Interviewer: What chemical problem does this site pose?

Designer: The target, a chemoreceptor zinc-binding protein from Pseudomonadota, presents helices on which greasy side chains lie among amides and charged groups. Our 75-residue minibinder has to cover the greasy parts without stranding polar groups away from water. All structures and outcomes here are computed, and none is confirmed by experiment.

Interviewer: The target sequence is: MSAFFFQRINDHIQYLNRLQRALDKAEDFTCSTCHECKLGIWFDQEGKDEVTACGMDPQALAEPHTAFHDACFRALECRHAGDAAGERAAITEMYKHSNTLINLLMELDKAGQAKK

The starting binder is: SEEELEQMVIIAELLVEQVISADPEYRKYGGSVDLINIILRIIESLIERTKGNPELTKNLKPMYEELKRAREANQ

The predicted pose of the binder on its target:
Amino acid sequence: MSAFFFQRINDHIQYLNRLQRALDKAEDFTCSTCHECKLGIWFDQEGKDEVTACGMDPQALAEPHTAFHDACFRALECRHAGDAAGERAAITEMYKHSNTLINLLMELDKAGQAKK
Amino acid sequence: SEEELEQMVIIAELLVEQVISADPEYRKYGGSVDLINIILRIIESLIERTKGNPELTKNLKPMYEELKRAREANQ
């Protein structure tokens, strides 16, 4: 099986790191949809079946992933509108959903290892 | 497998290097602390999963302590 769920964690963290660098430099950033990032492409093509094989409902993974990208778009909207408080709230939501997503991926990785 | 655990440790090393060396000022923003906390939990999980292989675990502990020091610098 070796689905490399840890590689999916890396895909997400690299995306998050690029976003954090743009935020740190006060630069604009480009959000992708949850179907356009590396994690989303894997999920749409292979990941639903792999998550199911490990005993997890694929929707449980999809929900925090979608919520992360929605929060990214809200942060960008708030930044363009000059709404600093809204932007910070959206960024907080982004990290909250990233935490949820990564915890689930770590659980899936453990489940995949246990099957060997 | 042992190979998969080795790959995970290599990936964790790259993530730590990217976060710590990229921009000293990134620690001014709360988001930087949140990213460090995420990576710390990943390393904690790897330490637990590698405790049957001391060579892998020993590489993880210095990274964990380095990130903790980086987090404290933001306080």

Does E4L+M8F+G31D reduce the binder's affinity for the target?

Designer: Yes, predicted affinity falls. In the binder's first helix, Glu4 originally forms a salt bridge with target Lys116 and Met8 rests on target Phe6, while the backbone of loop residue Gly31 hydrogen-bonds to target Tyr95. The mutant has no reliable placement, so the cause is unclear. The starting design remains the current lead.

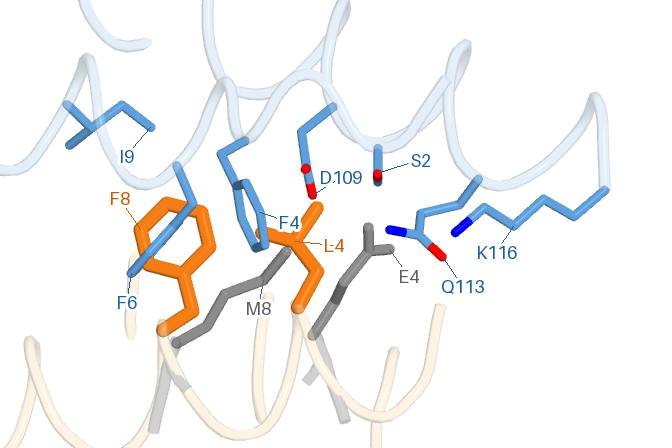
E4L and M8F, laid onto the earlier pose near target Phe6 and Lys116, with old side chains gray, new ones orange and target residues blue. Here and below, any dashes link polar atoms that lie close in one sampled model; the text counts only contacts that most of the models share.

Interviewer: True or false: L15M+Q18A+D34V would favor binding.

Designer: True, by a large predicted margin. In the first helix, Leu15 packs only against target Ile13, whereas flexible Met15 reaches Phe6, Ile9 and Asn10 too. Gln18 only grazes the target, but Ala18 makes a backbone hydrogen bond to its Asn17. In the third helix, Val34 keeps the contact with target Tyr95 without aspartate's charge. Better hydrophobic coverage is a plausible reason, though the edits share the credit. This becomes the current lead.

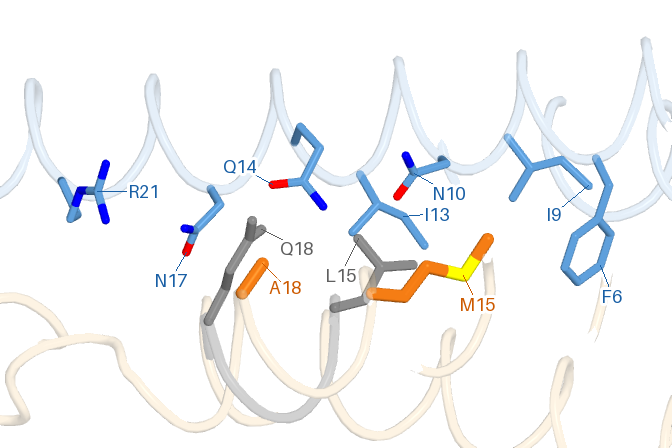
L15M and Q18A beside target Phe6, Ile9, Asn10, Ile13 and Asn17.

Interviewer: Does I11G+A18I+R49N make the binder stickier?

Designer: No, far less sticky in the prediction, with no dependable pose. Glycine removes the first-helix side chain lying on target Phe6, Gln7 and Asn10. Isoleucine may crowd target Asn17, and asparagine cannot replace the salt bridge from third-helix Arg49 to target Asp109.

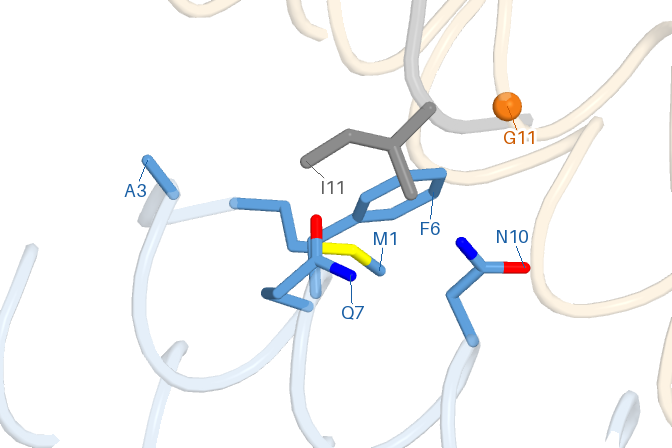
I11G near target Phe6, Gln7 and Asn10.

Interviewer: Should Q7V+M8I+I38T be considered a gain-of-binding mutant?

Designer: No, it is expected to lose binding. First-helix Val7 gives up glutamine's hydrogen bond to target Ser2, although Ile8 keeps target Phe6 and adds Ala3. Third-helix Thr38 stays on target Ile102 and gains a hydrogen bond to Asn99. Binder Asp23 also approaches target Asp24, so repulsion may help outweigh those gains.

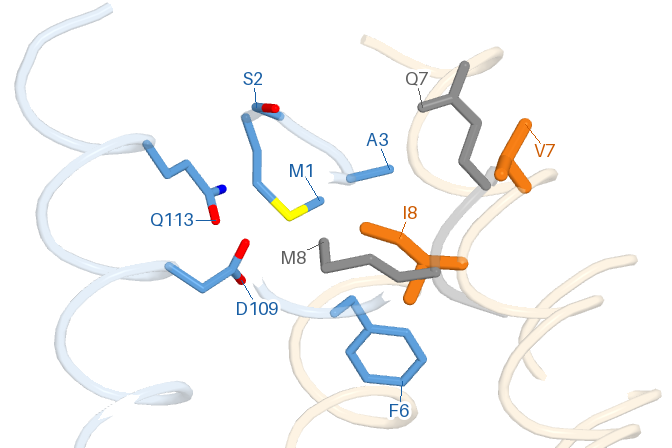
M8I and Q7V near target Ser2, Ala3 and Phe6.

Interviewer: Can you tell me whether Q7I+I42V damages the interface?

Designer: Predicted binding holds about level. Ile7 trades the hydrogen bond to target Ser2 for packing on Met1. In the third helix, the shorter Val42 loses target Ile102 but retains Phe6 and Met106, which may be enough. Neither edit is kept.

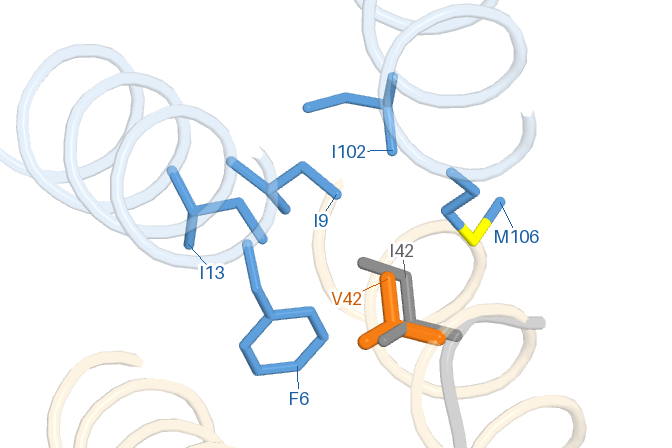
I42V facing target Phe6, Ile102 and Met106.

Interviewer: Does Y26W+L35Q+S45L favor binding or disfavor it?

Designer: Neither, the prediction suggests, though the binder shifts. In the second helix, Tyr26 lies on target Arg21, whereas Trp26 meets Gln20 and Tyr95. In the third, Gln35 exchanges leucine's contacts with target Ile13, Leu16 and Asn17 for Tyr95, and Leu45 reaches target Phe6 where serine made little contact. Gains and losses may cancel, and the current lead stands.

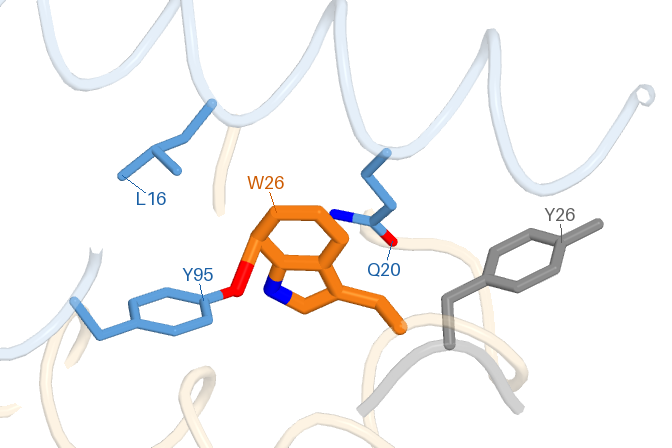
Y26W near target Leu16, Gln20 and Tyr95, with the old binder laid onto the new pose.

Interviewer: Does A18D+R41N reduce affinity?

Designer: Yes, modelled affinity drops. Asp18 loses the backbone hydrogen bond to target Asn17 and only brushes Arg21, forming no salt bridge. In the third helix, Asn41 loses arginine's hydrogen bond to target Asn99, probably for lack of reach.

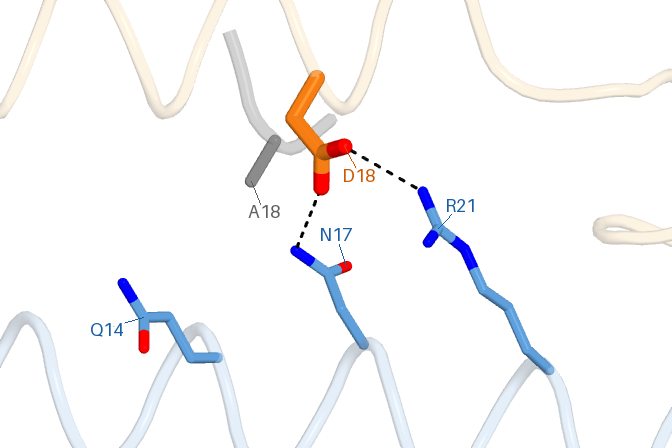
A18D beside target Gln14, Asn17 and Arg21.

Interviewer: True or false: M8Y+A22S would improve on the current lead.

Designer: True, predicted binding improves. Met8 packs only on target Phe6. Tyr8 adds Ala3 and Asp109 and hydrogen-bonds to Asp109 and Gln113, as suits a ring with a polar tip at the edge of a greasy patch. Loop residue Ser22 has no steady contact, where alanine grazed target Asn17. Tyrosine seems the likelier contributor, but it is not isolated. Both edits enter the current lead.

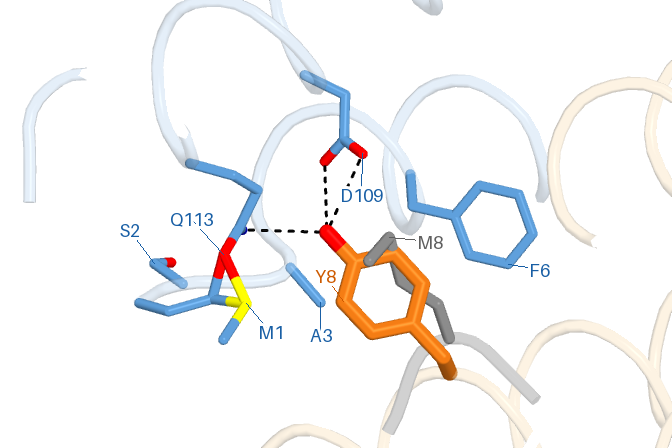
M8Y among target Ala3, Phe6, Asp109 and Gln113.

Interviewer: Does G31N+S32L+R41K make it stickier?

Designer: No, it is predicted to be much less sticky. In the loop, Asn31 packs on target Tyr95, which glycine now only grazes, while Leu32 loses serine's faint touch on target Gln20. Lys41 hydrogen-bonds to target Asn103, where arginine was brushing Asn99. The damage may lie elsewhere, since binder Tyr26, Tyr29 and Leu35 lose target Arg21, Asp24 and Asn17, respectively.

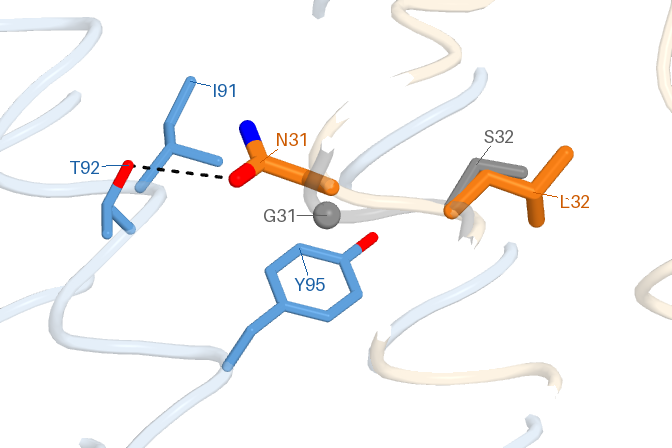
G31N and S32L near target Ile91, Thr92 and Tyr95, with the old binder laid onto the new pose.

Interviewer: Would you call I11L+G52D+N53H a gain-of-binding mutant?

Designer: No, computed binding weakens. Leu11 covers target Phe6, Gln7 and Asn10 just as isoleucine does, and loop positions 52 and 53 have no steady contact before or after. Some third-helix contacts rearrange, but nothing clearly explains the loss.

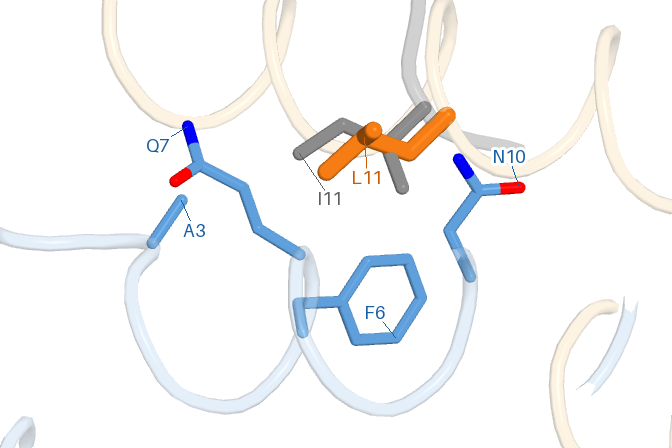
I11L against target Phe6, Gln7 and Asn10.

Interviewer: Does E4R+Y26L damage the interface?

Designer: Yes, predicted binding suffers. Arg4 swaps glutamate's salt bridge with target Lys116 for one with Asp109, and hydrogen-bonds to the backbone of target Ser2. Leu26, however, loses tyrosine's packing on target Arg21 and hardly reaches Asp24. The missing ring may be the cost, though binder Tyr8 also loses its hydrogen bond to target Gln113.

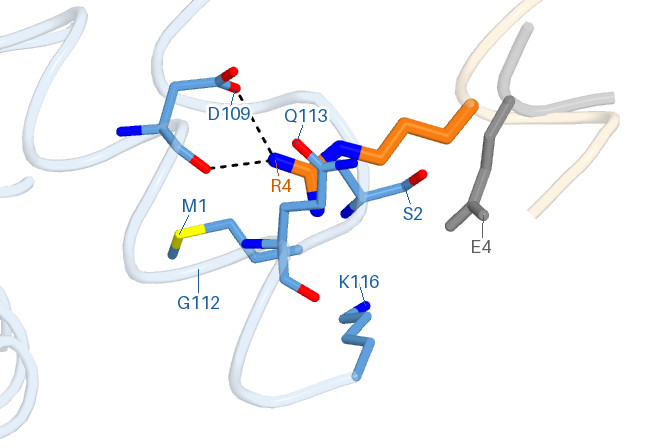
E4R near target Ser2, Asp109, Gln113 and Lys116.

Interviewer: Is binding favored or disfavored by R41K+R49Y?

Designer: Strongly disfavored, in the prediction. Lys41 skims target Asn103 instead of Asn99. Tyr49 keeps arginine's packing on target Lys110 but, being neutral, loses the salt bridge to Asp109. That may matter, although R41K also appears in an earlier heavy loss.

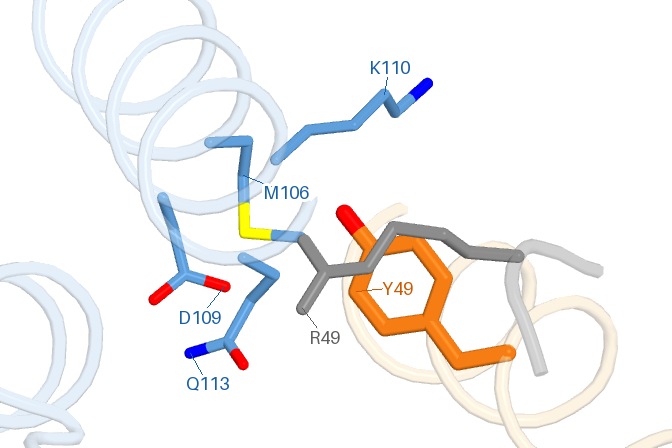
R49Y beside target Asp109 and Lys110.

Interviewer: Does I11K+R49G lower affinity?

Designer: Yes, predicted affinity falls sharply, and no trustworthy pose emerges. Lysine would bring a charge to the spot where Ile11 covers target Phe6. Glycine removes the salt bridge to target Asp109, and may also loosen the binder's helix.

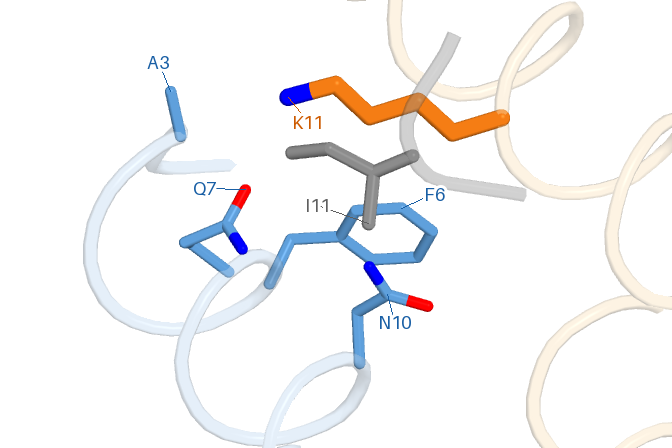
I11K near target Phe6, Gln7 and Asn10.

Interviewer: True or false: L35Q+I38D+I42K would favor binding.

Designer: False; it is expected to disfavor binding heavily, and its placement is uncertain. In the current lead, Leu35 covers target Ile13, Leu16 and Asn17, Ile38 meets Tyr95, and Ile42 covers Phe6, Ile13 and Ile102. Making this third-helix stripe polar probably makes it costly to bury. L35Q is tolerated in an earlier combination, so I suspect the charges more.

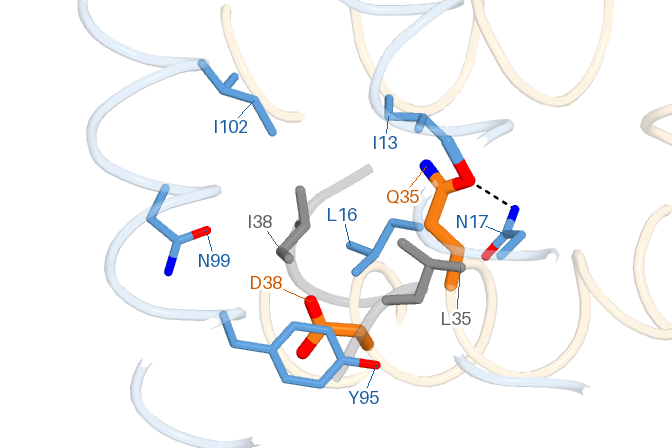
L35Q and I38D near target Ile13, Leu16, Tyr95 and Ile102.

Interviewer: Is the binder stickier with S1F+R41I?

Designer: No, less sticky as modelled. Neither serine nor phenylalanine at the binder's N-terminus holds a target contact. Ile41 loses arginine's light touch on target Asn99 and cannot hydrogen-bond through its side chain. So small a contact change explains little.

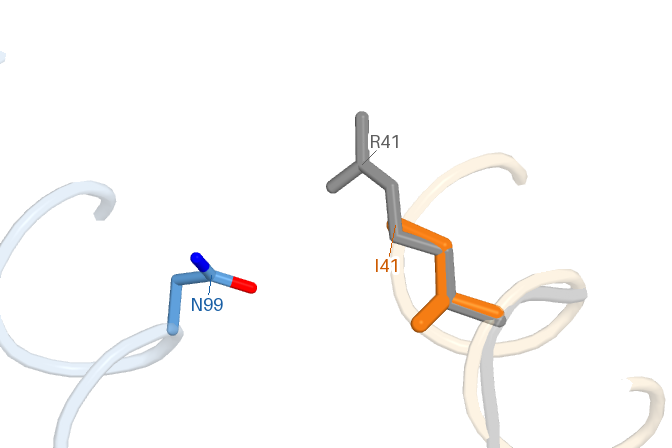
R41I near target Asn99.

Interviewer: Does V34I+R49T count as a gain-of-binding mutant?

Designer: No, it loses predicted binding. Ile34 packs on target Tyr95 as valine does, but short, neutral Thr49 gives up both Asp109 and Lys110 on the target. Binder Ile38 and Ile42 also lose some packing. The recurring losses when Arg49 goes suggest that its charge and reach matter.

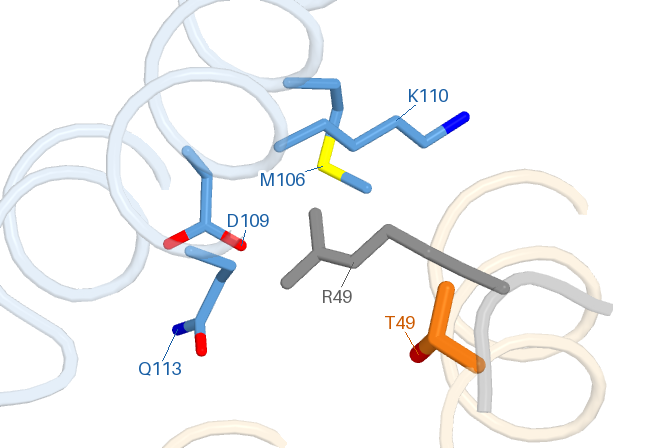
R49T near target Asp109 and Lys110.

Interviewer: Can you tell me whether E4R+I11L+G31N harms the interface?

Designer: It is predicted to benefit binding instead. Arg4 leaves target Lys116 to pair with Asp109, hydrogen-bonds to the Ser2 backbone, and packs on Ala3 and Gln113. Leu11 keeps isoleucine's partners, and Asn31 has no steady contact where glycine had faint ones. Binder Arg49 replaces Tyr8 in hydrogen-bonding to target Gln113.

The Arg4 network may help, but each of these edits also appears in a losing mutant, so the accompanying edits seem to matter. All three join the current lead.

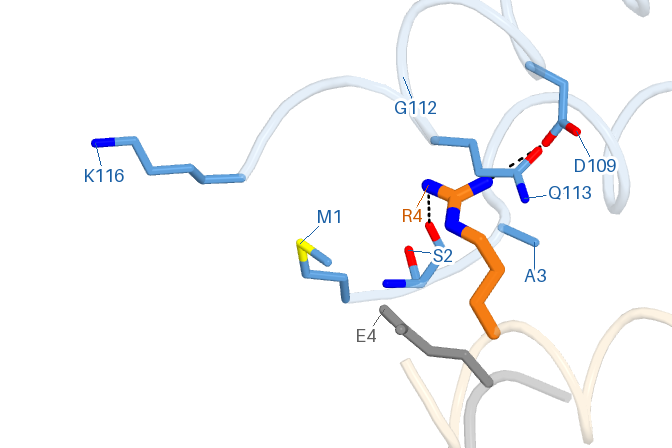
E4R among target Ser2, Ala3, Asp109 and Gln113.

Interviewer: Does A18N+Y29S+S32L favor binding or disfavor it?

Designer: It greatly disfavors predicted binding, leaving no credible pose. Ala18 sits close to target Asn17 and Arg21, where asparagine may not fit. Serine removes the second-helix ring that lies on target Asp24 and Lys25, and Leu32 replaces a serine that only skims target Gln20. Their separate effects are unknown.

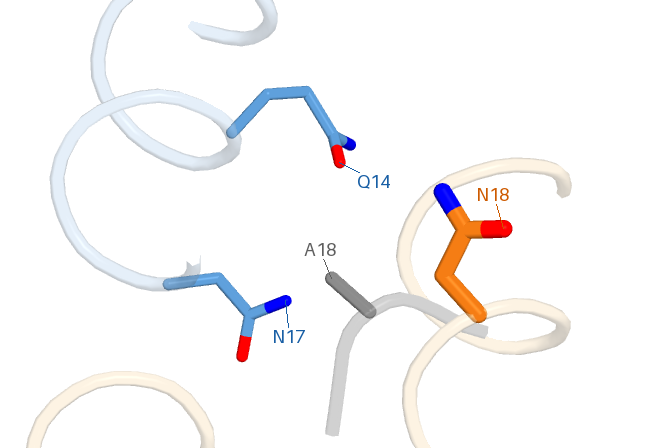
A18N near target Gln14 and Asn17, laid onto the earlier pose.

Interviewer: Which design comes out best overall?

Designer: The one carrying E4R+M8Y+I11L+L15M+Q18A+A22S+G31N+D34V. It has a confidently modelled interface and is predicted to bind far better than the start.

Its sequence is: SEERLEQYVILAELMVEAVISSDPEYRKYGNSVVLINIILRIIESLIERTKGNPELTKNLKPMYEELKRAREANQ

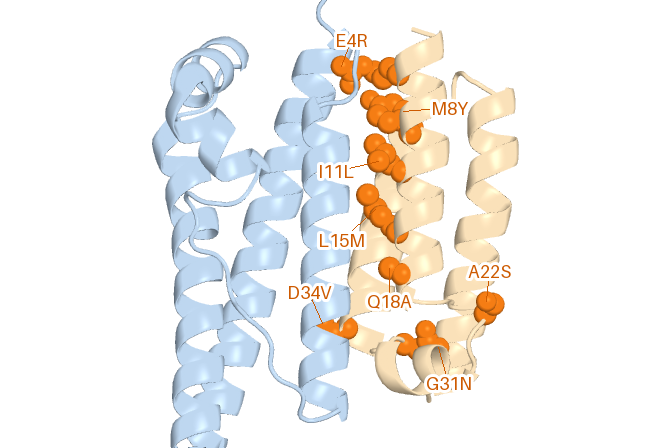
The final complex, with the target pale blue, the binder pale orange and side chains that differ from the start as orange spheres.

Interviewer: What does this target want from a binder?

Designer: The predictions favor a hydrophobic core over target Phe6, Ile9, Ile13, Leu16 and Ile102, supplied by binder Leu11, Met15, Leu35, Ile39, Ile42 and Leu46, with Val34 on target Tyr95. Around it, they favor binder Tyr8, Arg4 and Arg49 converging on target Asp109, and Arg41 reaching target Asn99 and Asn103. They also favor a small residue at binder position 18, against target Asn17, and aromatic rings at 26 and 29, over target Arg21, Asp24 and Lys25.

They argue against charges in the core, glycine at position 11, larger residues at 18, smaller ones at 26 or 29, and replacing Arg41 or Arg49. Because every mutant combines edits, each preference remains an inference.